Swapping side chains on a minibinder for a DUF58 protein

The target, a DUF58 domain-containing protein from Actinomycetes (possibly one domain of it): MGLPERMTVRELIRLRVREEVDRHNARPGSRFHGLVRPDGAERQPNGYRLREPRRLDWERQAEIAERASAADGFFVLAGDRQAEELDEVVDLTTDPDLVFIRLVALAGG

The starting 79-residue binder: LHLSPEQRAENFANAIRQIAKTKPAETVIFAIVAYFYNSLGYQNVDPDHKIEDLTDEDLAAHGFTRKELEELAEEVRAQ

Co-folded model of the target and the binder:
Amino acid sequence: MGLPERMTVRELIRLRVREEVDRHNARPGSRFHGLVRPDGAERQPNGYRLREPRRLDWERQAEIAERASAADGFFVLAGDRQAEELDEVVDLTTDPDLVFIRLVALAGG
Amino acid sequence: LHLSPEQRAENFANAIRQIAKTKPAETVIFAIVAYFYNSLGYQNVDPDHKIEDLTDEDLAAHGFTRKELEELAEEVRAQ
């Protein structure tokens, strides 16, 4: 799927989440390596552990990710700056380096 | 077009400097640590994970020398 020349942060998050979920659903196991925790999953250092192997709903995961972005769950970097708002438009024609940084720690102290 | 590791490092450093203008230093330092650990497969980083525990090769893969990364972290703490 080719990318449009401009996408909102919301659209970028949804695209990333859909790719993660599609990858998981191609070989459904008990481990999910994605941006945000699926319902009922346990946080682990390298991802999330489902109670049992199952497919995930990408639209549900995207909803969780959008809420997490608004609530301090991760930063979205586009090129040399943070994209701060879900409705902010990112110009993809400049080929920016897109980085998602997860901010929620596994365990505090 | 692929950016060189050095160009990606400069972009990251600039984004970090932007974030540091409005976020607590602790949050920004954690974001730096998470950036590197995420690339190693640790997406749920423990707050005790440290830059000191990353190898120079891990840093170089992202275009940083250890000195450059330490200077960025110190800049963040000094604001």

The site comprised target strands carrying Phe75, Leu77 and Val99 to Arg102, plus nearby loops. The binder's first helix lay by target Leu77 and Asp80, its second by Ile101, and the following loop by Pro45. All structures and binding effects here came from computation, not measurement.

Round 1 tried p.Phe30Arg/p.Asn38Gln, which raised predicted affinity over the start. Binder Phe30 had rested against target Leu103 and Ala105, whereas arginine only grazed that stretch. In the same helix, Gln38 kept asparagine's hydrogen bond to the target's Arg102 backbone and added one to Phe100. Its longer reach may have helped, though neither swap was tested alone. Both were kept.

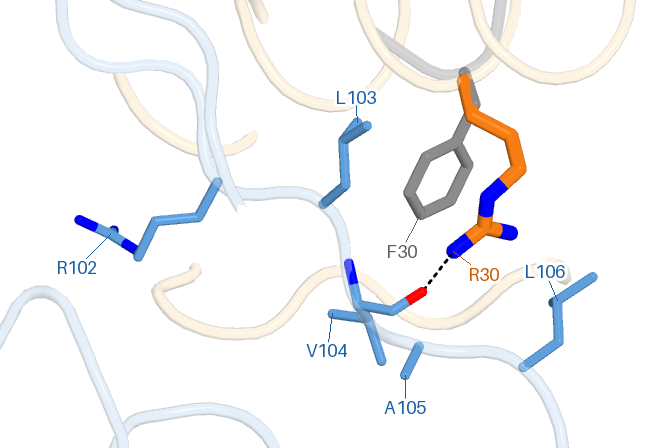
The p.Phe30Arg swap beside target Arg102 to Leu106, with the old side chain gray, the new one orange and target residues blue. Throughout, dashed lines are the polar contacts of just the one model drawn; the text counts only contacts that most of the models share.

Round 2, p.Asn11Asp/p.Ile19Arg, was a large predicted regression from the running best. In the first helix, Asn11 had contacted target Gly79 and Asp80, and Ile19 target Phe75 and Gln82. No reliable bound structure emerged, so repulsion from Asp80 and lost hydrophobic packing were only guesses.

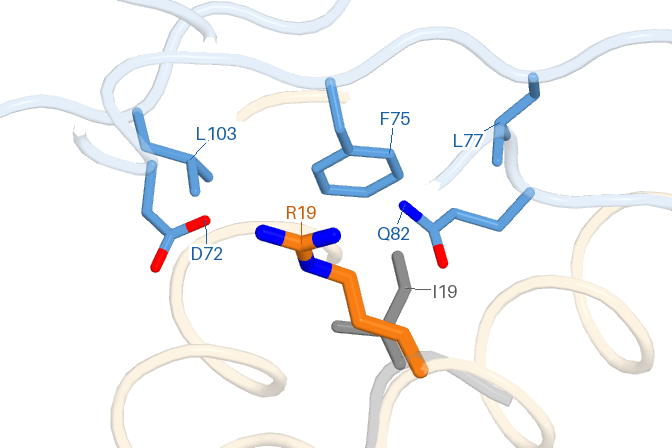
The p.Ile19Arg swap near target Phe75, Leu77 and Gln82.

In round 3, p.Lys23Arg/p.Gln43Glu was modelled to bind better than the running best. Binder loop residue Arg23 repeated lysine's salt bridge to target Asp72 and contact with Phe75. Glu43 added a hydrogen bond to target His33 and a salt bridge to Arg102, which neutral glutamine could not form, making it the likelier contributor. Both were carried forward.

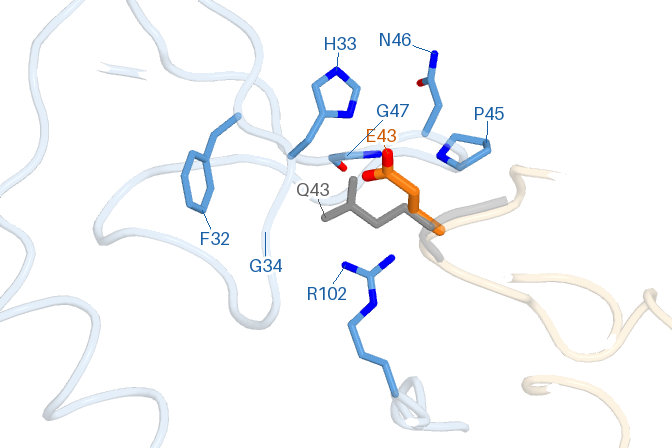
The p.Gln43Glu swap among target His33, Pro45 and Arg102.

For round 4, p.Ala31Phe/p.Tyr35Trp, predicted affinity fell sharply. In the second helix, Phe31 reached beyond alanine's partner, target Phe75, to Ile101 and Leu103. Trp35 kept tyrosine's contact with target Ile101 but lost Val99, and binder Thr27 left Phe75. The extra bulk probably crowded a close fit.

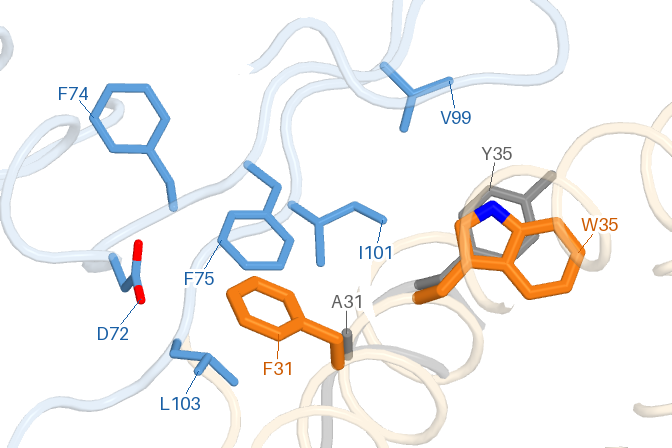
The p.Ala31Phe/p.Tyr35Trp swaps near target Phe75, Val99 and Ile101.

Round 5 tried p.Glu43Asn/p.Asn44His, which greatly lowered expected affinity. Binder Asn43 merely touched target His33, without glutamate's salt bridge or hydrogen bonds. His44 gave up asparagine's bonds to target Gln44, Pro45, Gly47 and Tyr48 for contact with Val104. The loop's polar network had come apart, and either swap could have been responsible.

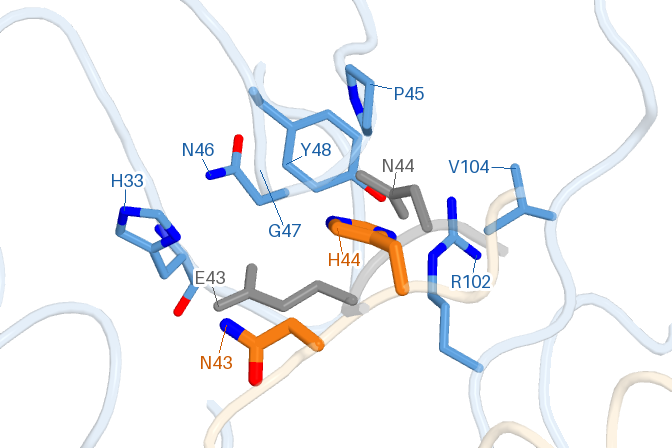
The p.Glu43Asn/p.Asn44His swaps near target His33, Tyr48 and Val104.

Round 6, p.Leu1Trp/p.Glu43Asn/p.Val45Leu, was a major computed step down. At the binder's tip, Trp1 only brushed target Asp95, which leucine had lain against. Leu45 met target Arg43, where valine had grazed Val104. Asn43 again lacked glutamate's polar bonds, which made it the common suspect.

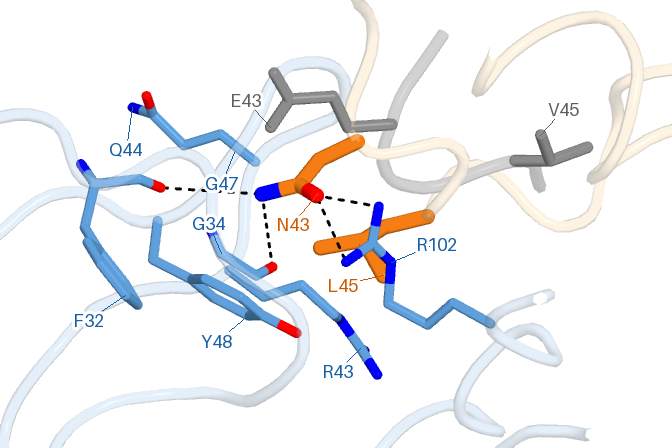
The p.Glu43Asn/p.Val45Leu swaps near target Arg43, Gly47 and Arg102.

In round 7, p.Arg23Ser/p.Glu26Tyr was predicted to bind worse than the running best. Short, neutral Ser23 lost the salt bridge to target Asp72 and most of the Phe75 contact, a plausible cause. Tyr26, in the second helix, found no lasting partner, though glutamate had only skimmed target Leu106.

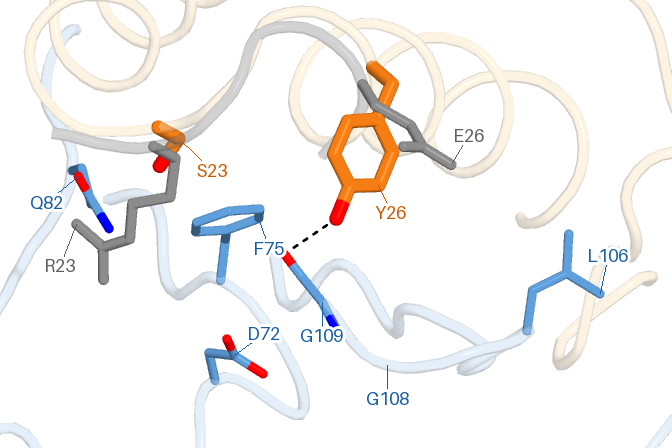
The p.Arg23Ser/p.Glu26Tyr swaps near target Asp72, Phe75 and Leu106.

For round 8, p.Leu1Gln/p.Arg30Ile, modelled affinity was essentially unaltered. Gln1 let go of target Asp95. Ile30 traded arginine's Leu106 contact and hydrogen bond to the target's Val104 backbone for glancing contacts. Those interactions apparently mattered little, and the running best stood.

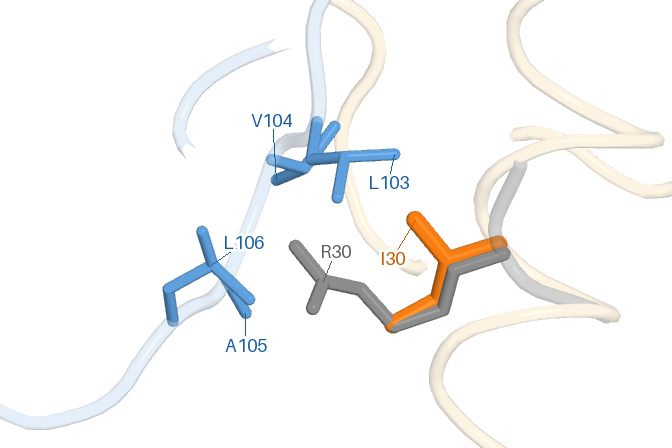
The p.Arg30Ile swap beside target Leu103 to Leu106.

Round 9 tried p.Phe12Ser/p.Ile19Tyr, which lowered predicted affinity drastically. Binder Phe12 had covered target Leu77, and Ile19 had met Phe75. Serine may have left a gap and tyrosine may have been too large, but the modelled complex was too uncertain to tell.

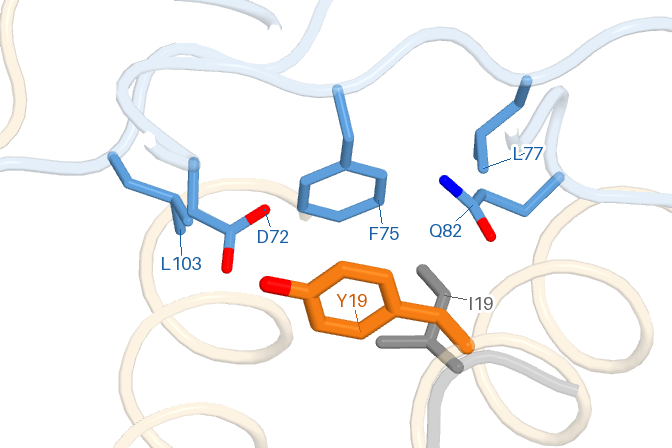
The p.Ile19Tyr swap near target Phe75, Leu77 and Gln82.

Round 10, p.Leu3Arg/p.Val28Thr/p.Ala73Val, was a predicted improvement on the running best. Binder Leu3 had lacked a stable partner, but arginine formed a salt bridge with target Asp97 and hydrogen bonds to the Thr94 and Asp95 backbone. A positive charge plausibly suited this acidic loop. Binder helix positions 28 and 73 made no lasting target contact before or after, though indirect effects remained possible. All three were kept.

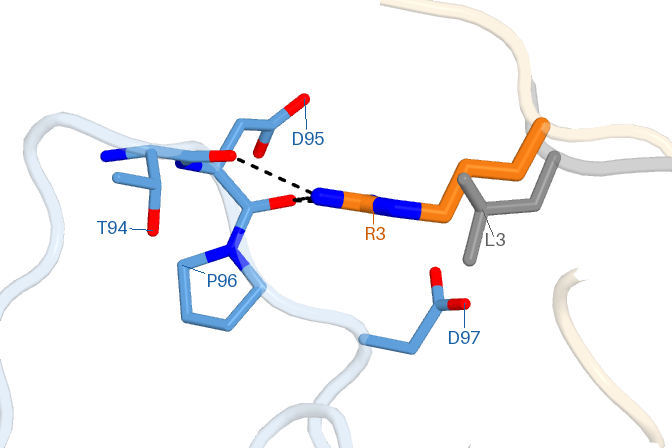
The p.Leu3Arg swap beside target Thr94 to Asp97.

In round 11, p.Arg23Lys/p.Glu43Asp came out about equivalent in computed binding. Lys23 preserved the salt bridge to target Asp72, and Asp43 the bonds to target His33 and Arg102. Retaining both charges seemed sufficient, and the running best was unchanged.

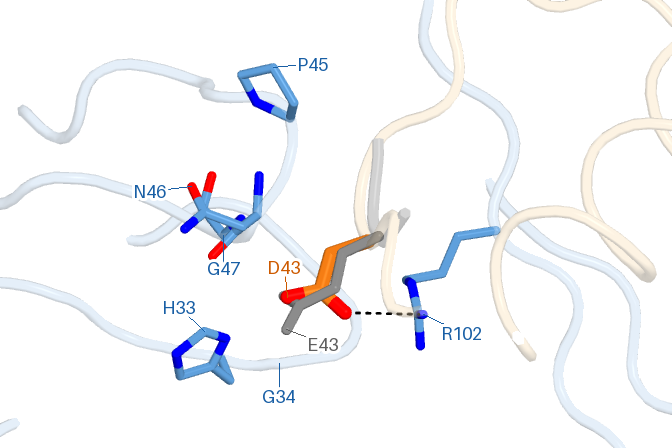
The p.Glu43Asp swap near target His33, Gly47 and Arg102.

For round 12, p.Phe12Leu/p.Tyr35Phe/p.Gln38Arg, expected affinity was badly compromised. Leu12 scarcely reached target Leu77, while Phe35 kept tyrosine's contacts with target Val99 and Ile101. Arg38 lost glutamine's hydrogen bond to the target's Arg102 backbone, perhaps repelled by that residue's charge. Binder Arg3 also lost its salt bridge, so blame was hard to assign.

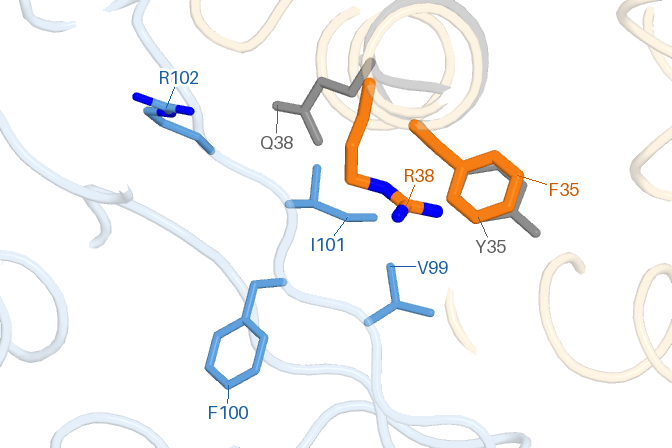
The p.Tyr35Phe/p.Gln38Arg swaps along target Val99 to Arg102.

Round 13 tried p.Arg30His/p.Ala34Leu, which lowered predicted affinity. Binder position 30 shifted from target Leu103 to Val104. Nearby, Ala34 had just skimmed the target, whereas leucine pressed against Ile101, Leu103 and Val104. Binder Thr27 lost target Phe75, and Glu43 its bond to target Gly47, suggesting that added bulk had nudged the binder aside.

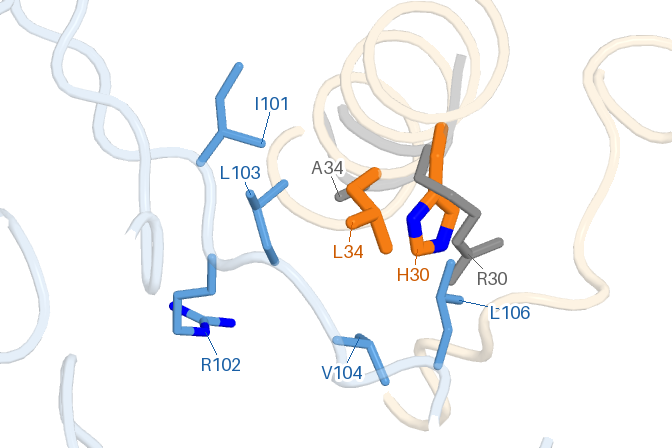
The p.Arg30His/p.Ala34Leu swaps near target Ile101, Leu103 and Val104.

Round 14, p.Arg23Met/p.Glu43Asp, was a modelled regression. Met23 kept contact with target Phe75 but could not pair with Asp72, and Asp43 this time lost its bonds to target Gly47 and Arg102. Since aspartate had been tolerated alongside Lys23, the missing positive charge was the likelier cause.

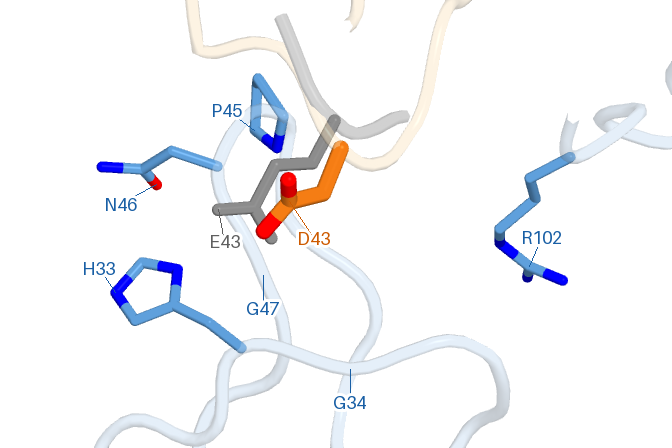
The p.Glu43Asp swap among target His33, Pro45 and Arg102.

In round 15, p.Arg23Ile/p.Glu43Leu was predicted to bind far worse. Ile23 lost target Asp72 and hardly met Phe75. Leu43 kept a backbone bond to target Pro45 but none of the bonds to His33 or Arg102. Hydrophobic side chains seemed poor replacements for these charges.

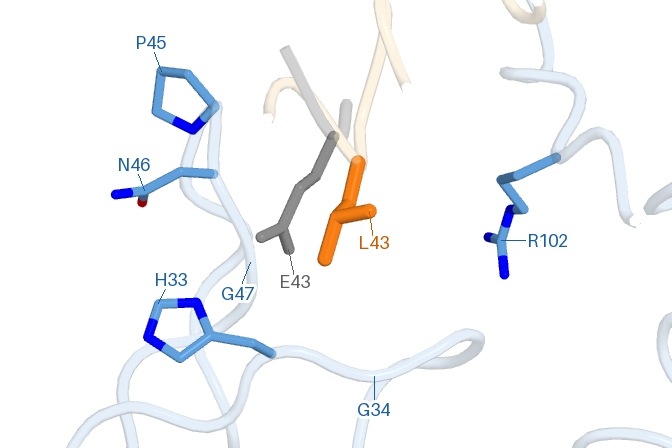
The p.Glu43Leu swap near target His33, Gly34 and Pro45.

For round 16, p.Asn44His/p.Pro47Glu, predicted affinity improved. Binder His44 kept asparagine's hydrogen bonds to target Tyr48 and the Gln44 backbone, and nestled against Gly47, Tyr48 and Val104, although the loop's backbone bonds to target Pro45 went. Binder position 47 made no lasting contact either way, but removing proline may have relaxed the loop. Histidine had fared badly beside Asn43, so its value probably depended on its neighbours. Both swaps were kept.

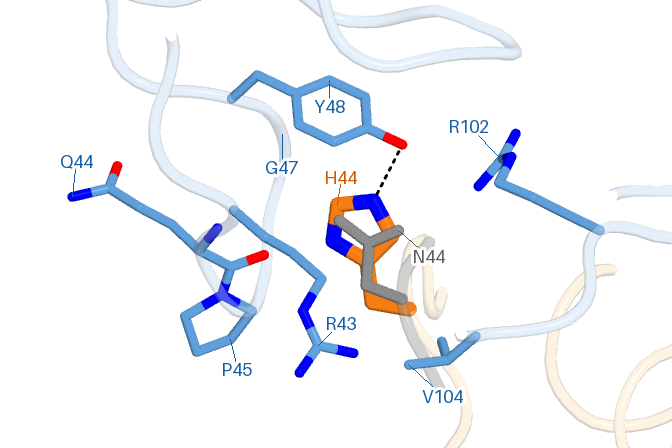
The p.Asn44His swap among target Gln44, Tyr48 and Val104.

Round 17 tried p.Gln18Val/p.Ile19Glu/p.Glu43Ile, which steeply lowered computed affinity. Valine could not replicate binder Gln18's hydrogen bonds to target Gln82 and Glu84, Glu19 put a charge where isoleucine had met target Phe75, and Ile43 removed the partner of target His33. With no trustworthy complex, these explanations remained conjecture.

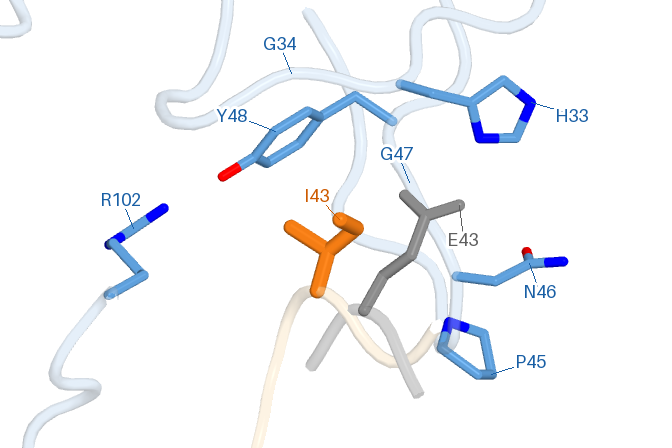
The p.Glu43Ile swap near target His33, Gly47 and Arg102.

The best design overall came from round 16 and was predicted to bind far better than the start, with a confidently modelled interface: LHRSPEQRAENFANAIRQIAKTRPAETTIRAIVAYFYQSLGYEHVDEDHKIEDLTDEDLAAHGFTRKELEELVEEVRAQ

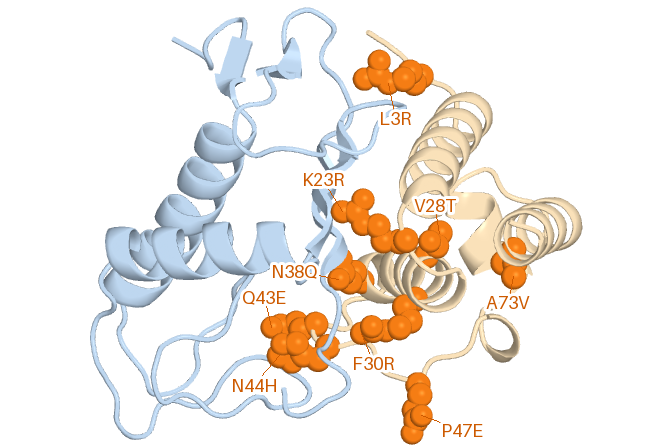
The whole final complex, with the target pale blue, the binder pale orange and side chains that differ from the start as orange spheres.

Since swaps always came in groups, the lessons for single positions were inferences. The predictions favored a hydrophobic centre, with binder Phe12 against target Leu77, Ile19 and small Ala31 against Phe75, and Tyr35 over Val99 and Ile101. Around it they favored polar partners: binder Arg3 for target Asp97, arginine or lysine at 23 for Asp72, Gln18 for Gln82 and Glu84, and Gln38 for the Phe100 and Arg102 backbone.

In the binder's loop they favored an acid at 43, near target His33 and Arg102, although its salt bridge was absent from the final model, and His44 against target Tyr48 when accompanied by Glu43 and Glu47. They weighed against designs that shrank binder Phe12, replaced Ile19, added bulk at 31 or 34, or removed the charge at 23 or 43.